Nanobody variants against an exonuclease domain-containing protein from Vibrio

Target, the Vibrio exonuclease domain-containing protein: MSNKDNYLVIDLEMTCEETTPKGYVPEIIQIGIVELNAQGSLVSEKMLFVKPTINQVSAFCTKLTGVTPKQVKSASPLVMVMNTLVKYGIKNKKLVFWGVDNLQFQNECELKGIDVPISTSIINLSLVHSALMGTNQKIKLNDALKQWGITPEGKAHDALVDAKNTAKLFTKLIGVANNINKQQGE

Starting nanobody binder, numbered sequentially along the chain: EVQLVESGGGLVQPGGSLRLSCAASGFISRHSVMSWVRQAPGKGLEWVSYINSKTGYINYADSVKGRFTISRDNSKNTLYLQMNSLRAEDTASYYCARLDNVNPDDNVWGQGTLVTVSS

Nothing was measured experimentally: every structure was predicted by a computer model, and every effect was judged from those predictions.

Step 1. Checked glutamine in place of the binder's Asn101 and aspartate in place of Asn107, both in CDR3, in silico; the pair looked like a downgrade. Gln101 still hydrogen-bonded to the backbone of target Asp115 and lay against Asp115 and Val116, and Asp107 kept the hydrogen bond to target Asn83. Elsewhere, binder Asn52 gained a hydrogen bond to target Asp115 and binder Trp109 met target Met80, but the binder's Asp100 and Pro104 both lost hold of Asn83. The losses around Asn83 may have outweighed the gains, though neither swap could be blamed alone. The starting design was kept.

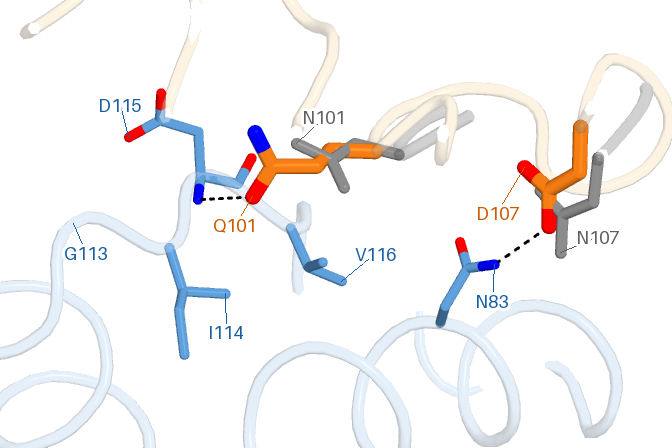
Glutamine in place of Asn101 and aspartate in place of Asn107 near target Asn83, Asp115 and Val116, with old side chains gray, new ones orange and target residues blue. In every panel, a dashed line is a polar contact in that particular model; the text goes by what most predictions agree on, which may be fewer bonds.

Step 2. The form of the binder with glutamate in place of Asn101 and aspartate in place of Asn103 was predicted to grip the target far less tightly. Asn101 had bonded to the backbone of target Asp115, while Asn103 had no consistent partner. With both swaps, the model found no reliable placement for the binder. Two extra negative charges in a loop close to Asp115 could have caused repulsion, and neither was retained.

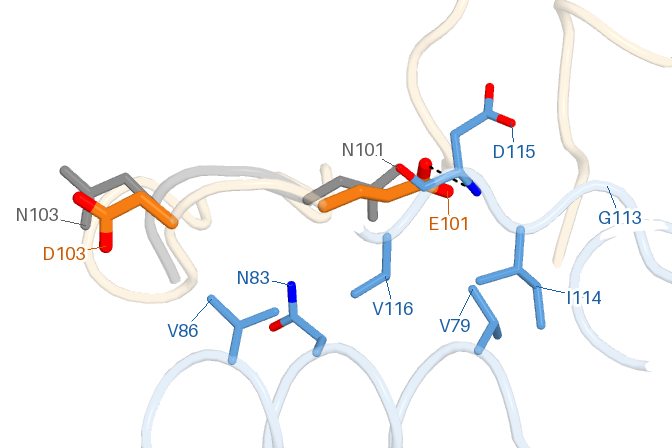
Glutamate in place of Asn101 and aspartate in place of Asn103, with target residues including Asn83, Val86, Asp115 and Val116.

Step 3. Summary for isoleucine in place of Lys54, in the binder's CDR2: a large predicted setback. The lysine had formed a salt bridge with target Asp115, and without it the binding arrangement became uncertain. Isoleucine is shorter and uncharged, so the result suggested that a positive charge within reach of Asp115 mattered. Lys54 stayed.

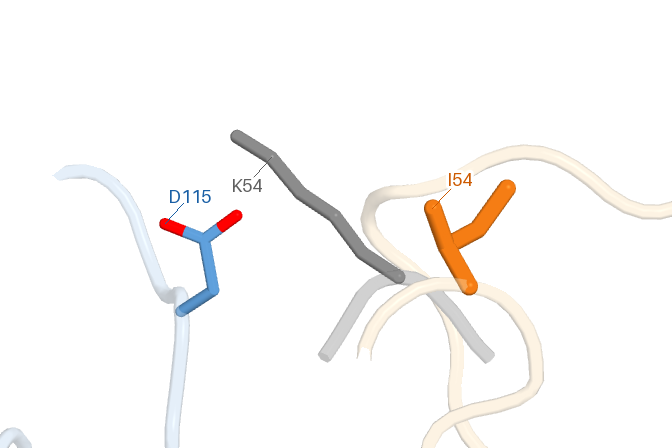
Isoleucine in place of Lys54 beside target Asp115, with the variant laid onto the earlier design's pose.

Step 4. Given tryptophan in place of Ser35 in CDR1 and glutamine in place of Asp105 in CDR3, the model expected greatly diminished binding. Binder Ser35 had only grazed target Met80, and Asp105 had made no dependable contact. The variant could not be positioned with confidence. A bulky indole may not have fitted where the small serine sat, but the loss of Asp105 could also have contributed. Both swaps were dropped.

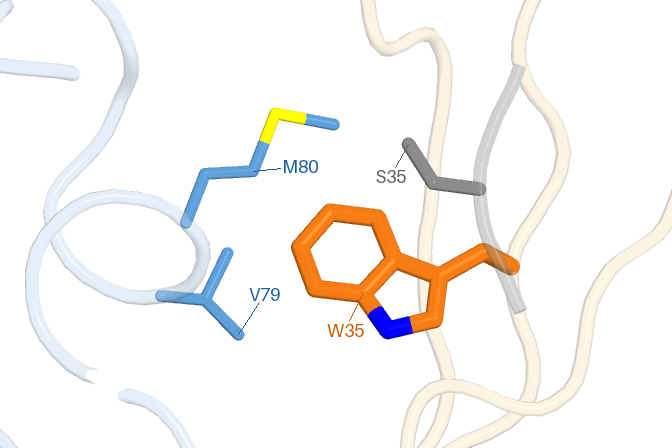
Tryptophan in place of Ser35, with target Val79 and Met80.

Step 5. Checked proline in place of the binder's Asp100 in silico; it looked like a severe downgrade. The backbone of this CDR3 residue had hydrogen-bonded to target Asn83, whereas the proline variant gave no trustworthy complex. Proline restricts backbone angles and lacks an amide hydrogen, either of which might have distorted the loop. The starting sequence remained the best design so far.

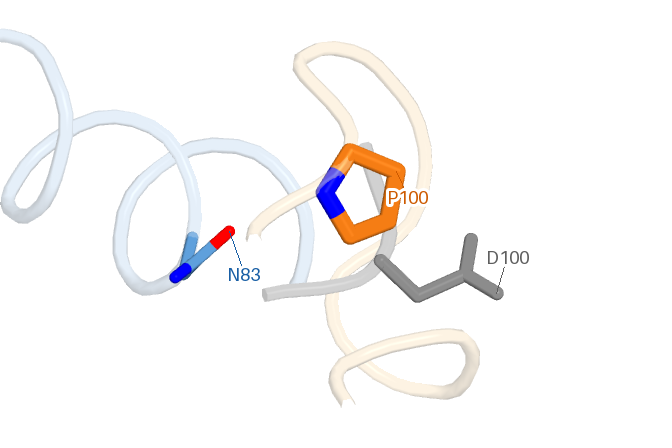
Proline in place of Asp100, with target Asn83.

Step 6. With tyrosine in place of Asp105, the binder was predicted to hold the target much less tightly. The model no longer settled on a binding mode, even though Asp105 had no regular contact to lose. The contacts therefore did not explain the result, although a role for aspartate in shaping CDR3 would fit both this step and step 4. The swap was set aside.

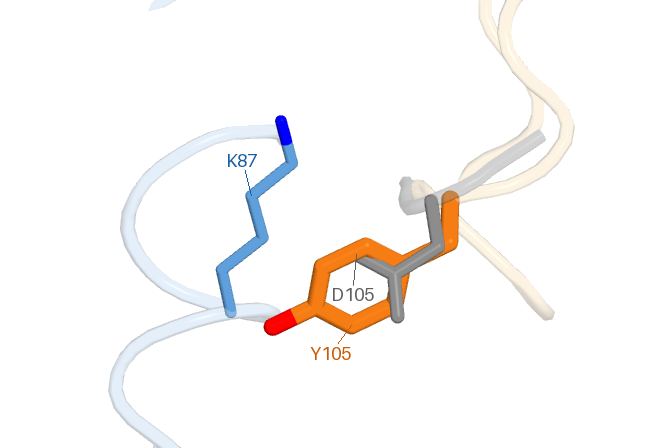
Tyrosine in place of Asp105, with target Lys87.

Step 7. Summary for leucine in place of Val102, in the binder's CDR3: a predicted improvement. Valine had only brushed target Val86 and Lys91, whereas leucine rested against target Pro117. Its extra carbon probably gave it the reach to meet the nonpolar proline ring. This variant became the best design so far, and Leu102 was carried forward.

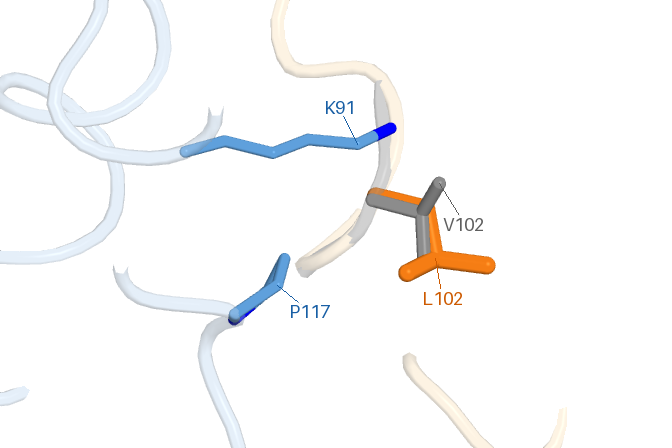
Leucine in place of Val102, with target Lys91 and Pro117.

Step 8. Given serine in place of the binder's Asn107, the model expected binding to fall well below that of the Leu102 design. Asparagine had hydrogen-bonded to target Asn83, and with serine no convincing complex emerged. Serine can also form hydrogen bonds, but its shorter side chain may have failed to span the gap. Asn107 was retained.

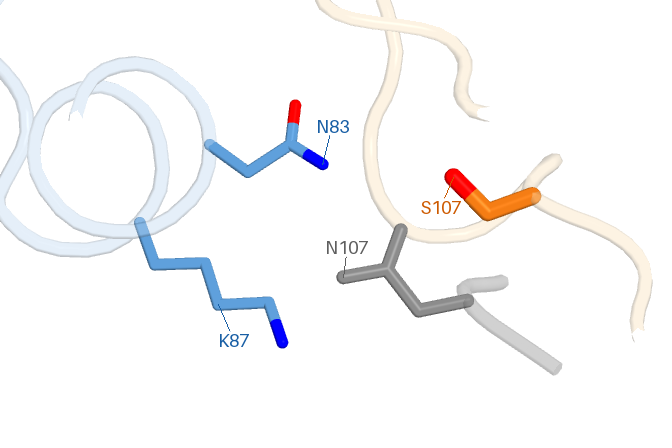
Serine in place of Asn107, with target Asn83 and Lys87.

Step 9. Checked serine in place of the binder's Asp100 in silico; it looked like a major downgrade. The binder's placement became unreliable, so the backbone bond to target Asn83 could no longer be assessed. Serine has none of proline's backbone restrictions, which suggested that the side chain itself mattered here, perhaps by holding the loop in shape. The swap was discarded.

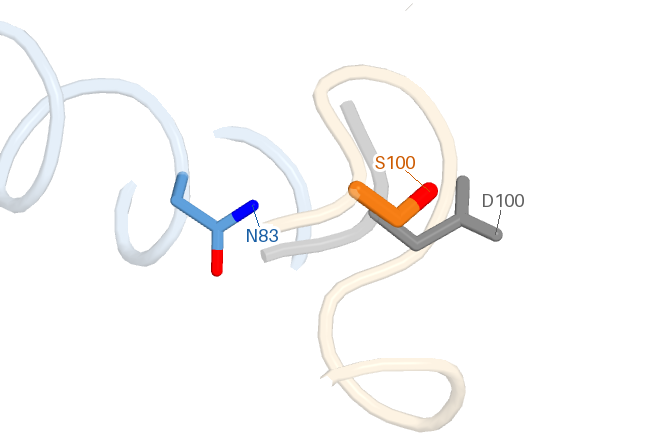
Serine in place of Asp100, with target Asn83.

Step 10. The form with glutamine in place of Asp100 was predicted to grip the target far more weakly. Where the binder had offered a backbone hydrogen bond to target Asn83, there was again no well-defined interface. Glutamine both removed the charge and lengthened the side chain, and this step could not separate those effects. The best design so far was unchanged.

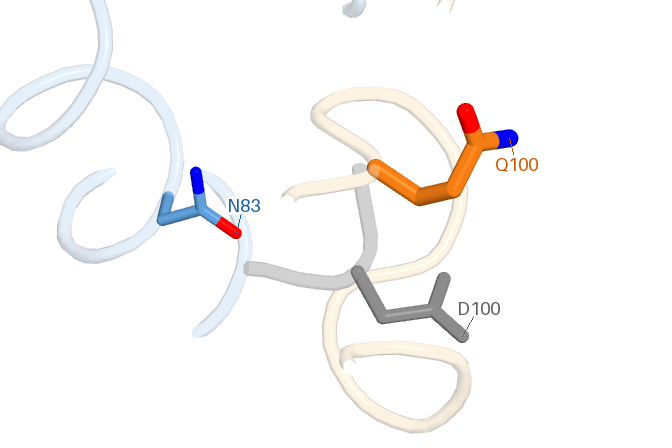
Glutamine in place of Asp100, with target Asn83.

Step 11. Summary for isoleucine in place of Ser53 and arginine in place of Lys54, both in the binder's CDR2: a computed improvement. Position 53 had no lasting target contact before or after. Arg54, like the lysine, lay against target Asp115 and formed a salt bridge with it. Binder Asn52 gained a hydrogen bond to that same aspartate, and binder Leu99 gained contact with target Asn83. Arginine's broad charged group may have suited the carboxylate, or isoleucine may have steadied the loop. Neither swap was tested alone, and both were carried forward.

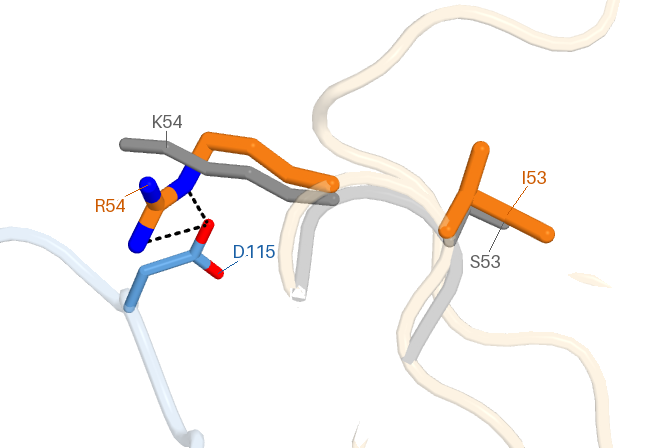
Arginine in place of Lys54 and isoleucine in place of Ser53, with target Asp115.

Step 12. Given histidine in place of Asn52 and asparagine in place of Thr55, both in the binder's CDR2, the model expected sharply diminished binding. Asn52 had hydrogen-bonded to both target Asp115 and the backbone of target Gly113, but histidine kept only the Asp115 bond. Asn55 made its own bond to the backbone of Gly113, a residue that threonine had scarcely reached. Possibly the larger ring fitted poorly where a compact amide had served two partners. The pair was not kept.

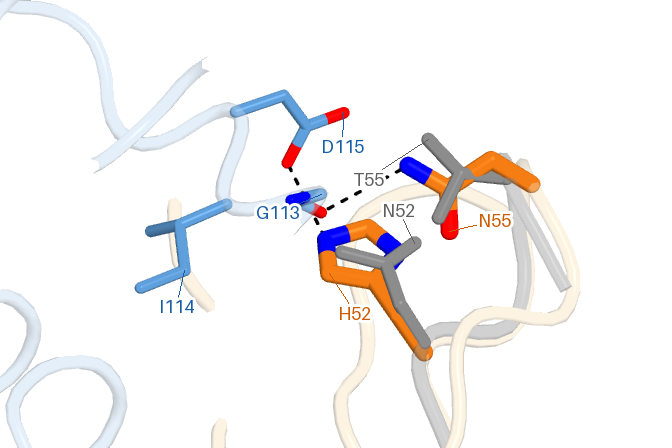
Histidine in place of Asn52 and asparagine in place of Thr55, with target Gly113, Ile114 and Asp115.

Step 13. Checked asparagine in place of both Thr55 and Asp100 in silico; this looked like a binder upgrade. Asn55 again turned a glancing contact into a hydrogen bond with the backbone of target Gly113, this time with binder Asn52 intact. That pointed to histidine as the likelier problem in step 12. Asn100 preserved the backbone bond to target Asn83. Unlike proline, serine and glutamine, asparagine closely matches aspartate in shape, so shape seemed more important there than charge. The gain could not be assigned to either swap, and both entered the best design so far.

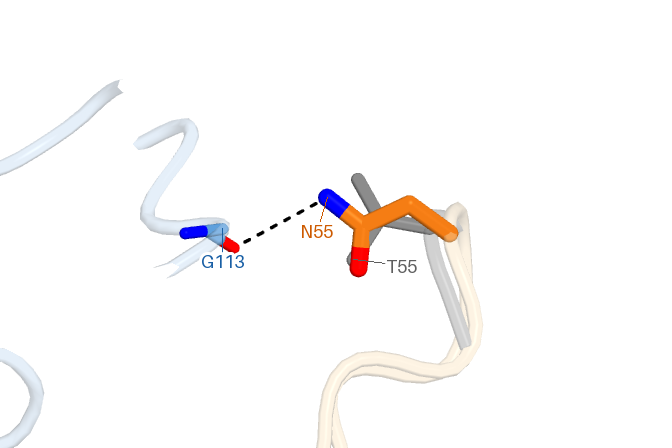
Asparagine in place of Thr55, with target Gly113.

Step 14. The binder with leucine in place of Asn55 and valine in place of Tyr57 was predicted to grip the target less tightly. Leu55 lay against target Gly113 and Asp115 but gave up the hydrogen bond to the Gly113 backbone. Tyr57 had covered target Lys112 and Gly113, while the smaller valine reached only Gly113. Binder Asn59 also lost its bond to target Thr53. New nonpolar contact apparently did not make up for the lost hydrogen bonds and aromatic surface, and both CDR2 swaps were dropped.

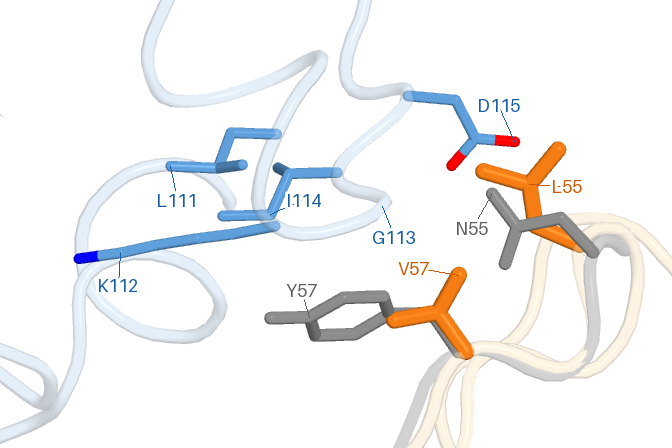
Valine in place of Tyr57 and leucine in place of Asn55, along target residues Leu111 to Asp115.

Step 15. Summary for arginine in place of the binder's Asn101: a large modelled setback. Asparagine had hydrogen-bonded to target Asp115 and sat against target Val116. Arginine engaged Asp115 through a salt bridge, close packing and a bond to its backbone, but the Val116 contact disappeared, as did that between binder Leu99 and target Asn83. The long side chain may have disturbed the fit of CDR3 by more than the charge pairing could repay. Asn101 stayed.

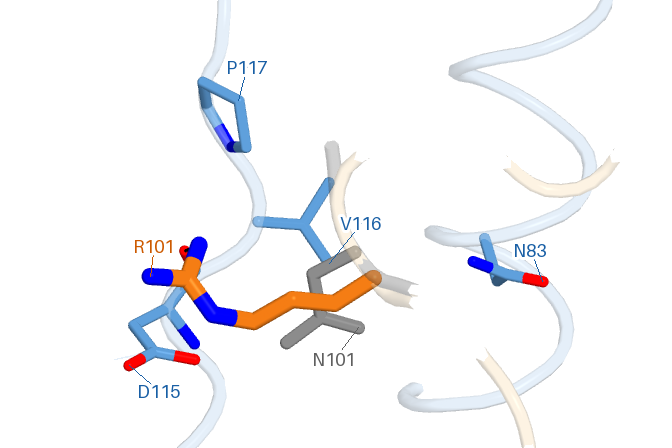
Arginine in place of Asn101, with target Asn83, Asp115, Val116 and Pro117.

Step 16. Given alanine in place of the binder's Asn101 and lysine in place of Asn107, the model expected much poorer binding. These asparagines had hydrogen-bonded to target Asp115 and Asn83, respectively, and without them no dependable arrangement was found. Alanine's side chain cannot hydrogen-bond, and lysine is long and charged, so either swap could have unseated CDR3. Neither was adopted.

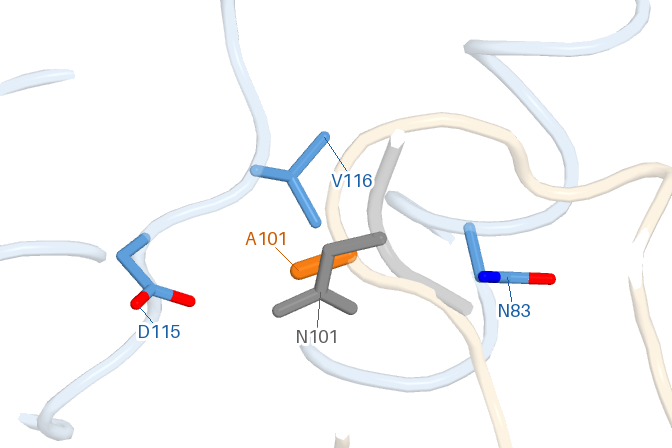
Alanine in place of Asn101, overlaid on the earlier design's pose, with target Asn83, Asp115 and Val116.

Step 17. Checked lysine in place of Tyr50 in CDR2 and serine in place of Pro104 in CDR3 in silico; the pair looked like a steep downgrade. Tyr50 had rested on target Val79 and bonded to the backbone of target Lys112, while Pro104 had nestled against target Asn83, Val86 and Lys87. The variant's position on the target was left unresolved. Trading both rings for flexible polar side chains probably cost packing and rigidity, though the share of each swap was unknown. Both were rejected.

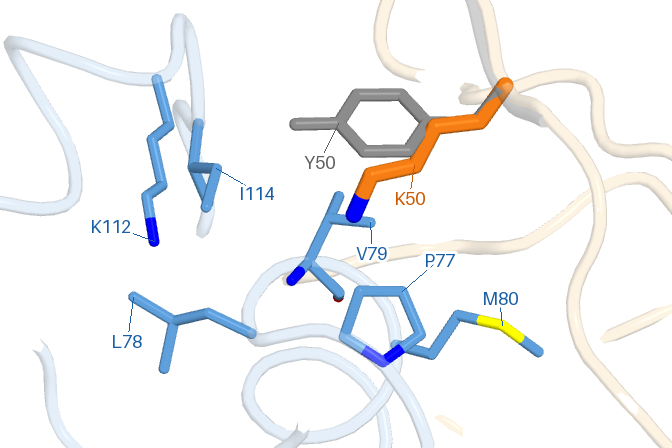
Lysine in place of Tyr50, overlaid on the earlier design's pose, with target residues including Val79, Met80 and Lys112.

The best design overall came from step 13. It carried Ile53, Arg54, Asn55, Asn100 and Leu102, had a confidently modelled interface, and was predicted to bind far better than the start.

Final sequence: EVQLVESGGGLVQPGGSLRLSCAASGFISRHSVMSWVRQAPGKGLEWVSYINIRNGYINYADSVKGRFTISRDNSKNTLYLQMNSLRAEDTASYYCARLNNLNPDDNVWGQGTLVTVSS

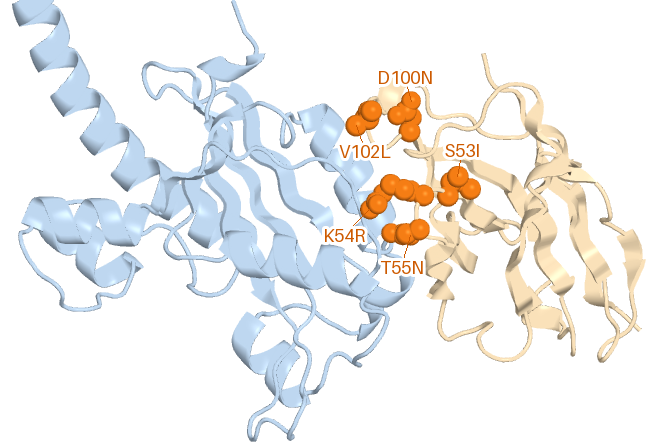
The whole final complex, with the target pale blue, the binder pale orange and the side chains that differ from the start as orange spheres.

Along the target's loop from Gly113 to Pro117, the predictions favored a positive side chain at binder position 54 to pair with Asp115, supported by compact asparagines at 52, 55 and 101 that hydrogen-bonded to Asp115 or the Gly113 backbone. Leucine at binder position 102 supplied nonpolar reach to Pro117. On the target's helix from Val79 to Lys87, they favored a close fit around Asn83, made by the binder's Leu99, Pro104 and Asn107 and a residue shaped like aspartate or asparagine at 100. Binder tyrosines at 50 and 57 provided broad surfaces against target Val79, Lys112 and Gly113. The binder's Val33 and Trp47 added packing, and its Asn59, Asp62 and Lys65 bonded to target Thr53 or Gln56, but these positions were never varied.

The predictions argued against removing the binder's charge at 54, shortening Asn107, placing arginine at 101, or putting proline, serine or glutamine at 100. On the less direct evidence of paired swaps, they also disfavored bulk at 35 or 52, extra acidic residues in CDR3, and loss of the rings at 50, 57 and 104. They favored keeping binder Asp105 as well, even though it had no steady partner on the target.